# Editing a nanobody against a molybdopterin synthase subunit

The target is the molybdopterin synthase sulfur carrier subunit from Chitinophaga.

Target sequence: MPLTILCFGPVATITQQPRFEWPHAQDTASLQAALETRYPALQHTTYRMAVNKCLHNGVQSLEDGAEIALLPPFSGG

Starting nanobody, numbered sequentially rather than by an antibody scheme: EVQLVESGGGLVQAGGSLRLFCAASGFSLENDIIAWLRQAPGKRREWVALIADRVNTFYADSVKDRFTISRDNAKNTVSLQMNSLKPEDTAIYFCARGWGFEADLWGQGTQVTVSS

The predicted pose of the binder on its target:
């Protein structure tokens, strides 16, 4: 099952989509690298990843169909 | 002056509940990312819960299913309902505009003490 990516604030502006599907990625580090390759502007944007509505310190393995939220430091601005 | 002010802290027995409030003055909380963080004695400040917009909320693993963050735009507040409290939840709780480490506005904190 593909991953679901949710984008908030400036991240949504960069991806031009508040929600989209992404092929499988092994973990959050691999996903981040792949997303930043597809959307280079993310490399200059501060954001964190939440997996299935939970934030963890460090790299997390990703299950099939996981929901990943890309959270900027604050909305608007 | 732009401020966040926490309230609702106190002493509670393990298994009990407490509700914290974060009130904004000088600006509207509407649609801002608002987070709760906590710092226990001798530990680093850690992220607890965050509300990203009107409906999307996120939690640390340690508090998932026990704590609920919510926004009241009419009162210009964000609250943290804390249920099934444990002694390890004892900390000073801070609200912040923005994401933990990159927040641009912080409250002064409210003490929560959970006794066994």

All structures and effects described here are computed predictions, and real binding may differ.

## CDR1 and the target's tail

The first candidate combines D32E and I33L, and is expected to leave affinity about the same. Binder position 32 has no stable contact with either side chain. Leu33 keeps isoleucine's contact with target Phe74 but loses Pro72. Possibly in compensation, binder Leu37 reaches target Phe74, and binder Gly100 forms a backbone hydrogen bond with target Pro73. The starting design remains the parent, the design on which the next edits are made.

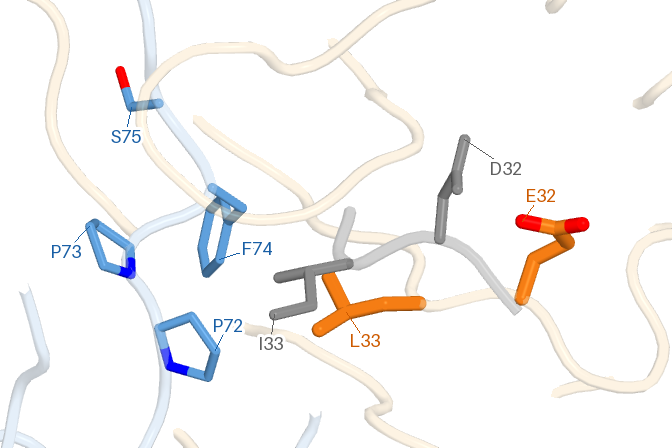
I33L and D32E with target Pro72, Pro73, Phe74 and Ser75, showing old side chains in gray, new ones in orange and target residues in blue. The close-ups each come from a single predicted structure, whose polar contacts are dashed; a bond that most other predictions lack is treated as absent in the text.

## CDR2, CDR3 and the surface around target Phe8

D53S is expected to reduce affinity. Binder Asp53 only grazes target Phe8, yet the serine variant cannot be placed reliably on the target. So light a contact does not explain the loss.

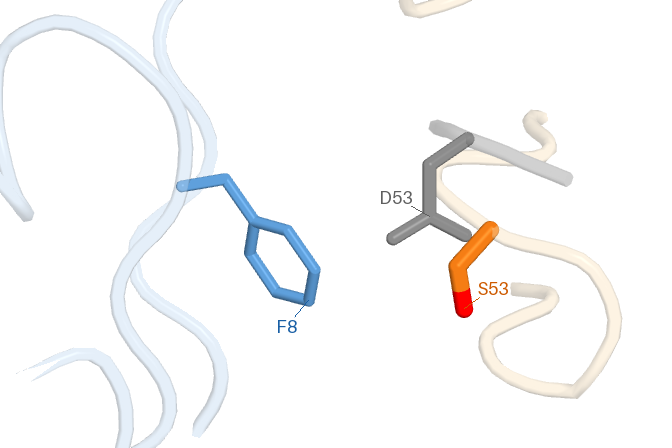
D53S beside target Phe8.

With F58Q, predicted affinity falls. Binder Phe58 lies against target Phe8, Ala50, Lys53, Ala69 and Leu71, a largely nonpolar patch. The variant has no dependable pose, probably because a polar amide is a poor substitute for a ring on this surface.

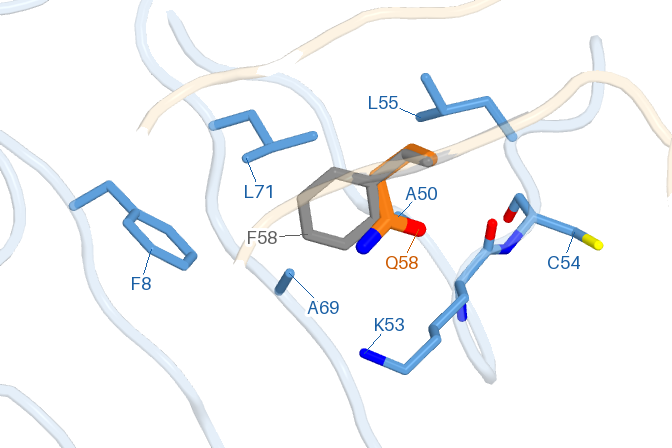
F58Q laid onto the parent's pose, with target Phe8, Ala50, Lys53, Cys54, Leu55, Ala69 and Leu71.

T57M and W99P together are expected to enhance affinity. Binder position 57 brushes target Lys53 before and after. Binder Trp99 rests on target Pro72, whereas its proline replacement only skims target Pro10. Elsewhere, binder Leu37 and Ala96 gain contact with target Phe74, and binder Asn56 gains a hydrogen bond to target Lys53, while binder Asp61 loses its bond to target His56. Proline may reshape CDR3, but neither edit is tested alone. This candidate becomes the parent.

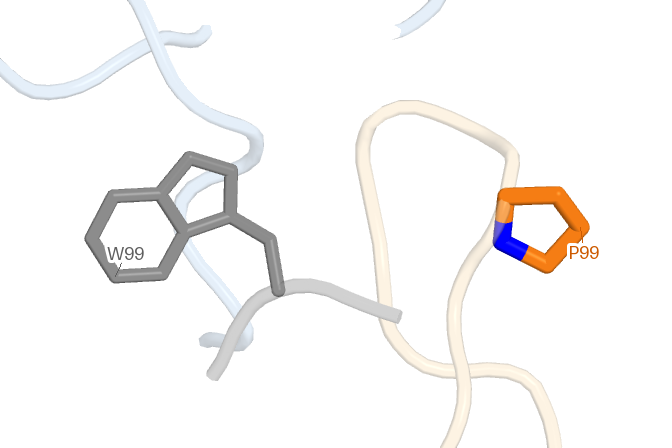
W99P, with the old binder laid onto the new pose.

Pairing N56W with G100W is expected to reduce affinity sharply. In the parent, Asn56 touches target Phe8 and hydrogen-bonds to Lys53, while binder Gly100 sits at the edge of target Pro10 and Pro72. No reliable complex emerges with the tryptophans. Crowding at either site is a plausible cause.

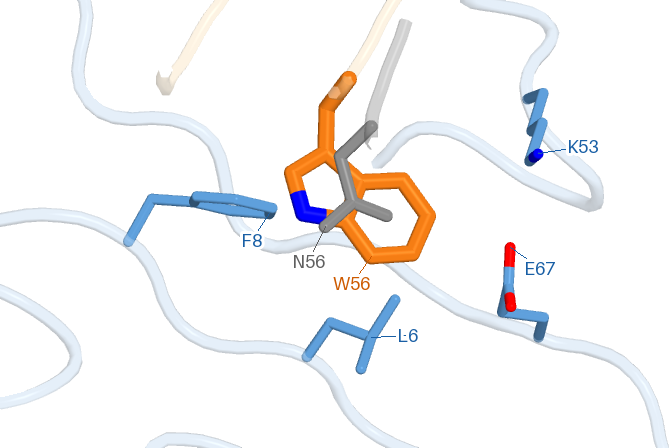
N56W with target Leu6, Phe8, Lys53 and Glu67.

## Around target Pro72 and Phe74

A35Y with L50V brings a large predicted drop in affinity. Binder Ala35 and Leu50 both contact target Phe74, and the variant's placement is uncertain. Tyrosine may fill space that the target's ring needs, or the shorter valine may withdraw support from it.

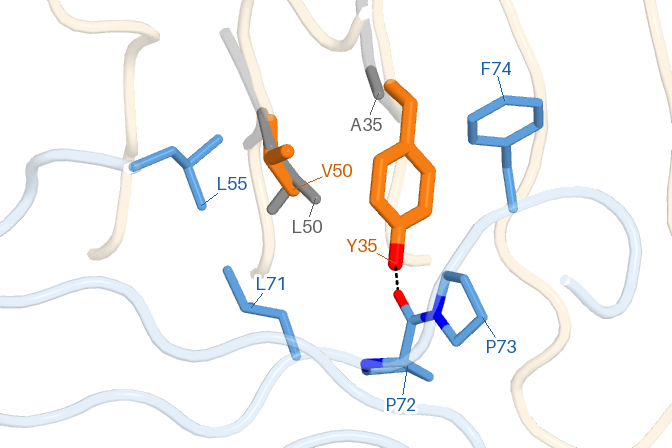
A35Y and L50V with target Leu55, Leu71, Pro72, Pro73 and Phe74.

G98V alone is expected to reduce affinity. Binder Gly98 lightly touches target Pro72 and Phe74. Valine presses against Pro72, and binder Phe101 gains target Pro73, but binder Ile33, Ala96 and Ala103 all lose target Phe74. Valine branches close to the backbone, which may suit this loop poorly.

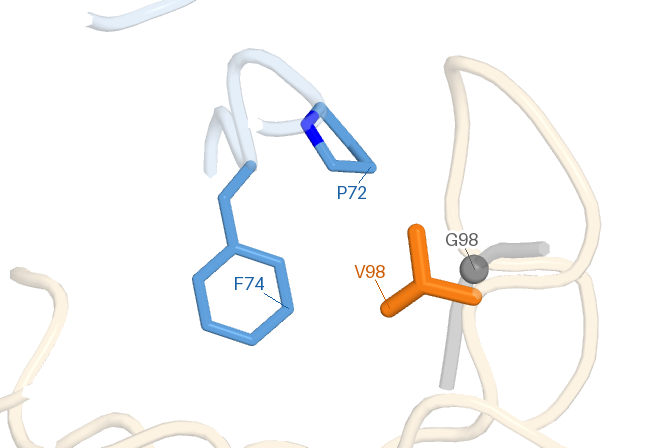
G98V beside target Pro72 and Phe74.

## The CDR2 strand and neighboring loops

F58I and E102A are expected to reduce affinity greatly. Binder Glu102 has no lasting target contact, while Phe58 covers the patch around target Phe8 and Leu71. The candidate finds no trustworthy pose. Given F58Q, loss of the ring is the likelier cause, though E102A may contribute.

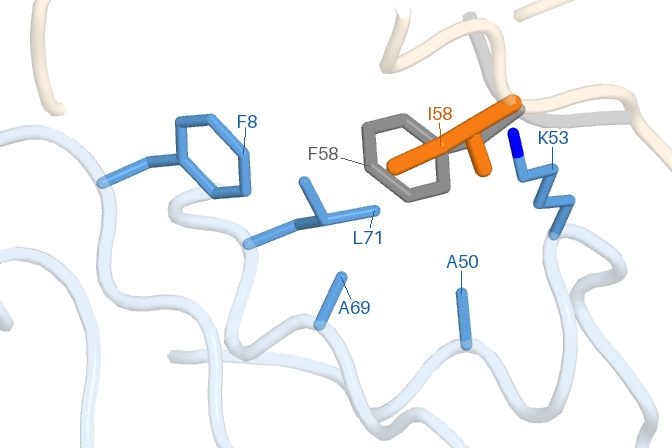
F58I with target Phe8, Ala50, Lys53, Ala69 and Leu71.

Y59G with G98S leaves predicted affinity essentially unchanged. Binder position 59 hydrogen-bonds to target Lys53 and Leu55 backbone to backbone, which glycine can also do. Binder Ser98 sits more firmly on target Pro72 and Phe74 than glycine does, and binder Lys64 reaches target Lys53. These additions bring no net gain, so the parent stays.

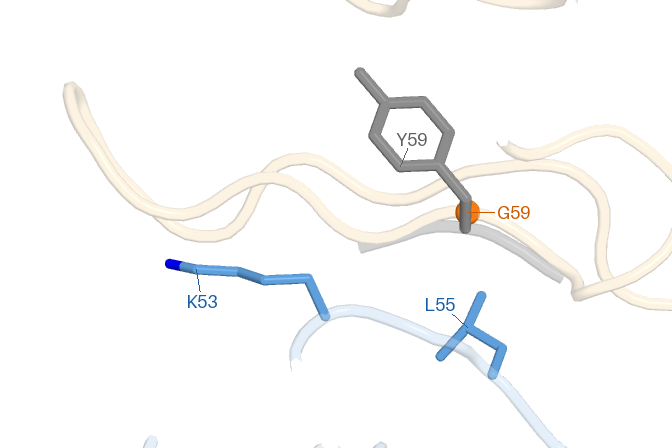
Y59G beside target Lys53 and Leu55.

For N56D plus Y59S, a steep loss of affinity is expected. The parent's Asn56 contacts target Phe8 and bonds to Lys53, and its Tyr59 pairs with the target backbone. The variant cannot be positioned with confidence. Since position 59 accepts glycine in the previous candidate, suspicion falls on Asp56, whose charge may be costly beside target Phe8 despite the nearby lysine.

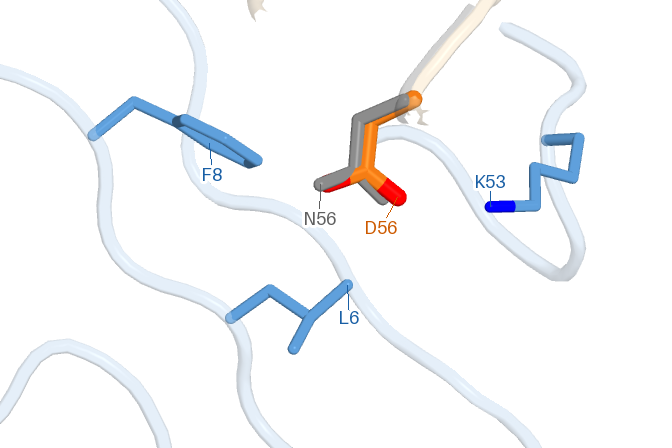
N56D with target Leu6, Phe8 and Lys53.

The candidate carrying D53W and P99V is expected to have much lower affinity. Binder Asp53 and Pro99 make only glancing contact with target Phe8 and Pro10, respectively, and the variant yields no convincing complex. Those contacts explain little, so these residues may matter through loop shape.

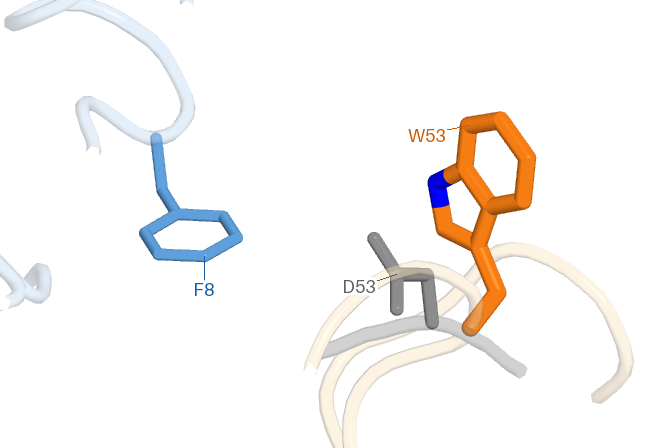
D53W beside target Phe8.

## CDR3 and the target's tail

G98L is expected to enhance affinity. Where glycine only skims target Pro72 and Phe74, leucine settles against Pro72. Binder Leu50 also gains target Pro72, and binder Phe101 gains target Pro73. Meanwhile binder Ile33 and Ala96 lose target Phe74, and binder Phe58 loses target Ala50. This pattern resembles that of G98V, so contacts alone do not explain the opposite outcomes. Leucine branches farther from the backbone and may fit with less strain. The edit is carried into the new parent.

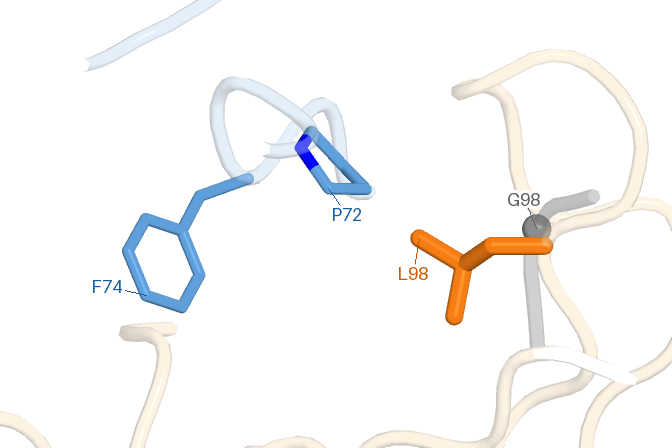
G98L beside target Pro72 and Phe74.

Adding A52V and F101W enhances predicted affinity further. Binder position 52 stays against target Phe8, now with more nonpolar bulk. Binder Phe101 contacts target Phe8, Pro10, Val11, Tyr47 and Leu70 through Pro73, whereas tryptophan concentrates on Phe8, Leu71, Pro72 and Phe74. Binder Leu37 reaches target Gly76 and binder Phe58 regains target Ala50, while binder Leu50 and Leu98 leave target Pro72. The broad indole may usefully bridge the target's strands and tail, although its effect cannot be separated from that of Val52. Both edits join the parent.

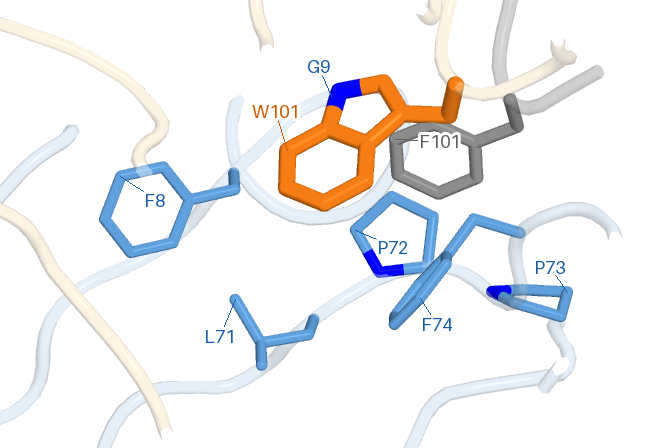
F101W, with the old binder laid onto the new pose, near target Phe8, Gly9, Leu71, Pro72, Pro73 and Phe74.

L50N with E102Y is expected to reduce affinity severely. Binder Leu50 supports target Phe74, and binder Glu102 now just reaches target Ser75. The candidate lacks a reliable pose. A polar amide against the target's ring is a plausible problem, but the added tyrosine could also interfere.

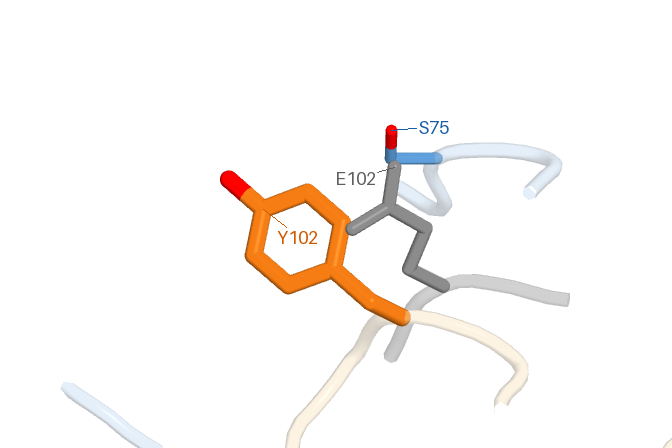
E102Y beside target Ser75.

## Where CDR2 and CDR3 meet the target

A large reduction in affinity is predicted for N56I with A103N. In this parent, Asn56 leans on target Phe8, and binder Ala103 makes a backbone hydrogen bond to target Ser75. How the variant would sit is unclear. Isoleucine may distort the CDR2 turn, or the new asparagine may crowd the target's tail.

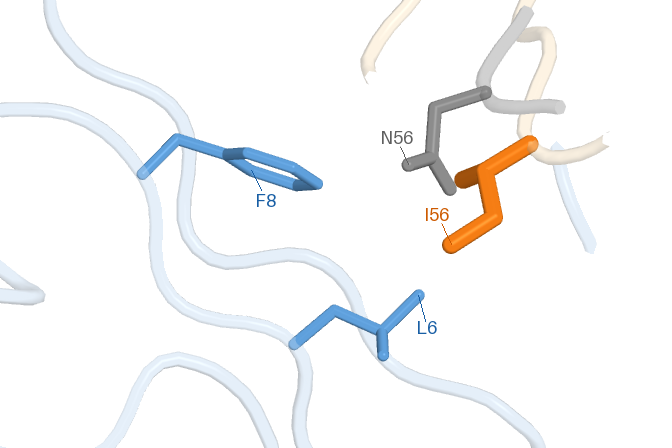
N56I with target Leu6 and Phe8.

V52I and F58W are expected to reduce affinity by a wide margin. Binder Ile52 still meets target Phe8, and Trp58 covers the same target residues as phenylalanine. Binder Val55 even gains a backbone hydrogen bond to target Lys53. The contacts do not account for the loss, though one or both larger side chains may overfill a snug site.

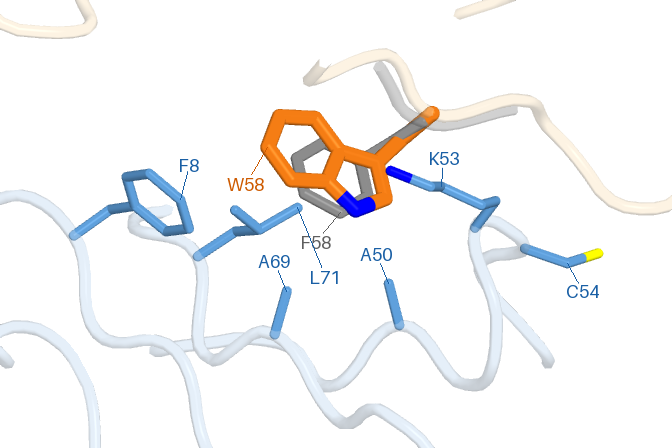
F58W with target Phe8, Ala50, Lys53, Cys54, Ala69 and Leu71.

Y59F combined with L98V lowers expected affinity. Binder Phe59 keeps the backbone bonds to target Lys53 and Leu55, while binder position 98 shifts from target Phe74 to Pro72. Binder Trp101 also loses target Phe74, and binder Leu37 loses target Gly76. New contacts from binder Ala35, Leu50 and Asp61 to target Phe74, Leu71 and His56, respectively, apparently do not compensate. The result agrees with G98V, although Y59F may play a part.

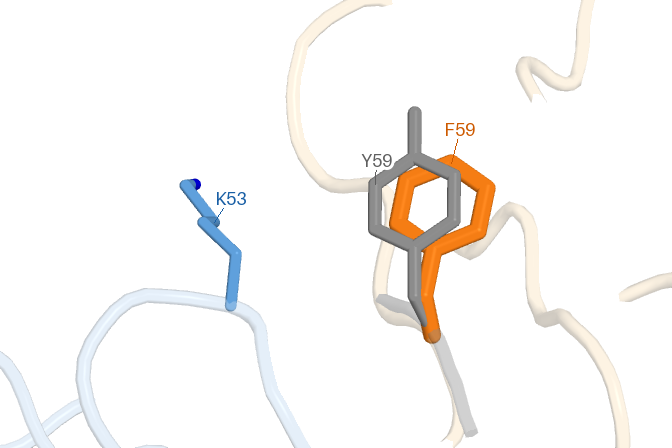
Y59F beside target Lys53.

## The whole interface

The best design carries A52V, T57M, G98L, W99P and F101W. Its interface is modelled with confidence, and its predicted affinity is far higher than that of the starting nanobody.

Final sequence: EVQLVESGGGLVQAGGSLRLFCAASGFSLENDIIAWLRQAPGKRREWVALIVDRVNMFYADSVKDRFTISRDNAKNTVSLQMNSLKPEDTAIYFCARLPGWEADLWGQGTQVTVSS

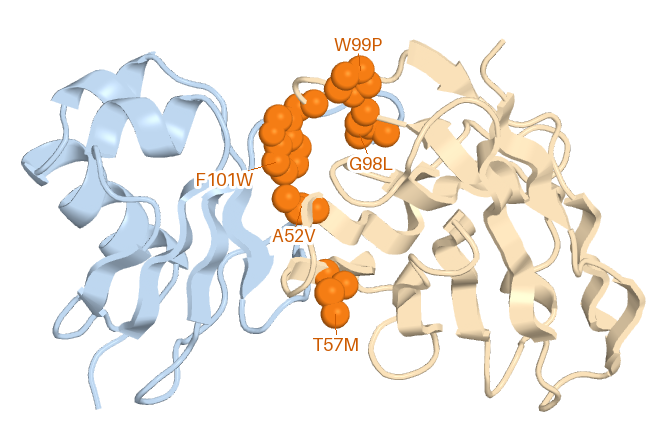
The final complex, with the target in pale blue, the binder in pale orange and side chains that differ from the start as orange spheres.

The predictions favor a binder that covers the nonpolar surface around target Phe8 and Leu71 while enclosing Phe74 in the tail. On the binder, this means phenylalanine at 58, leucine at 50 and 98, and the pairing of a compact Val52 with a broad Trp101. Framework Trp47 adds contact with target Leu55 and Phe74. Backbone hydrogen bonds tie binder position 59 to target Lys53 and Leu55, apparently with little need for a particular side chain, and binder Ala103 to target Ser75.

The predictions also favor keeping binder Asp53 and Asn56, along with the Met57 and Pro99 pair. They disfavor valine at 98 and every replacement tried for Phe58, whether polar, aliphatic or larger. Bulky rings at 35 or 100 and a shorter or polar residue at 50 also look unfavorable, though that evidence comes only from paired edits.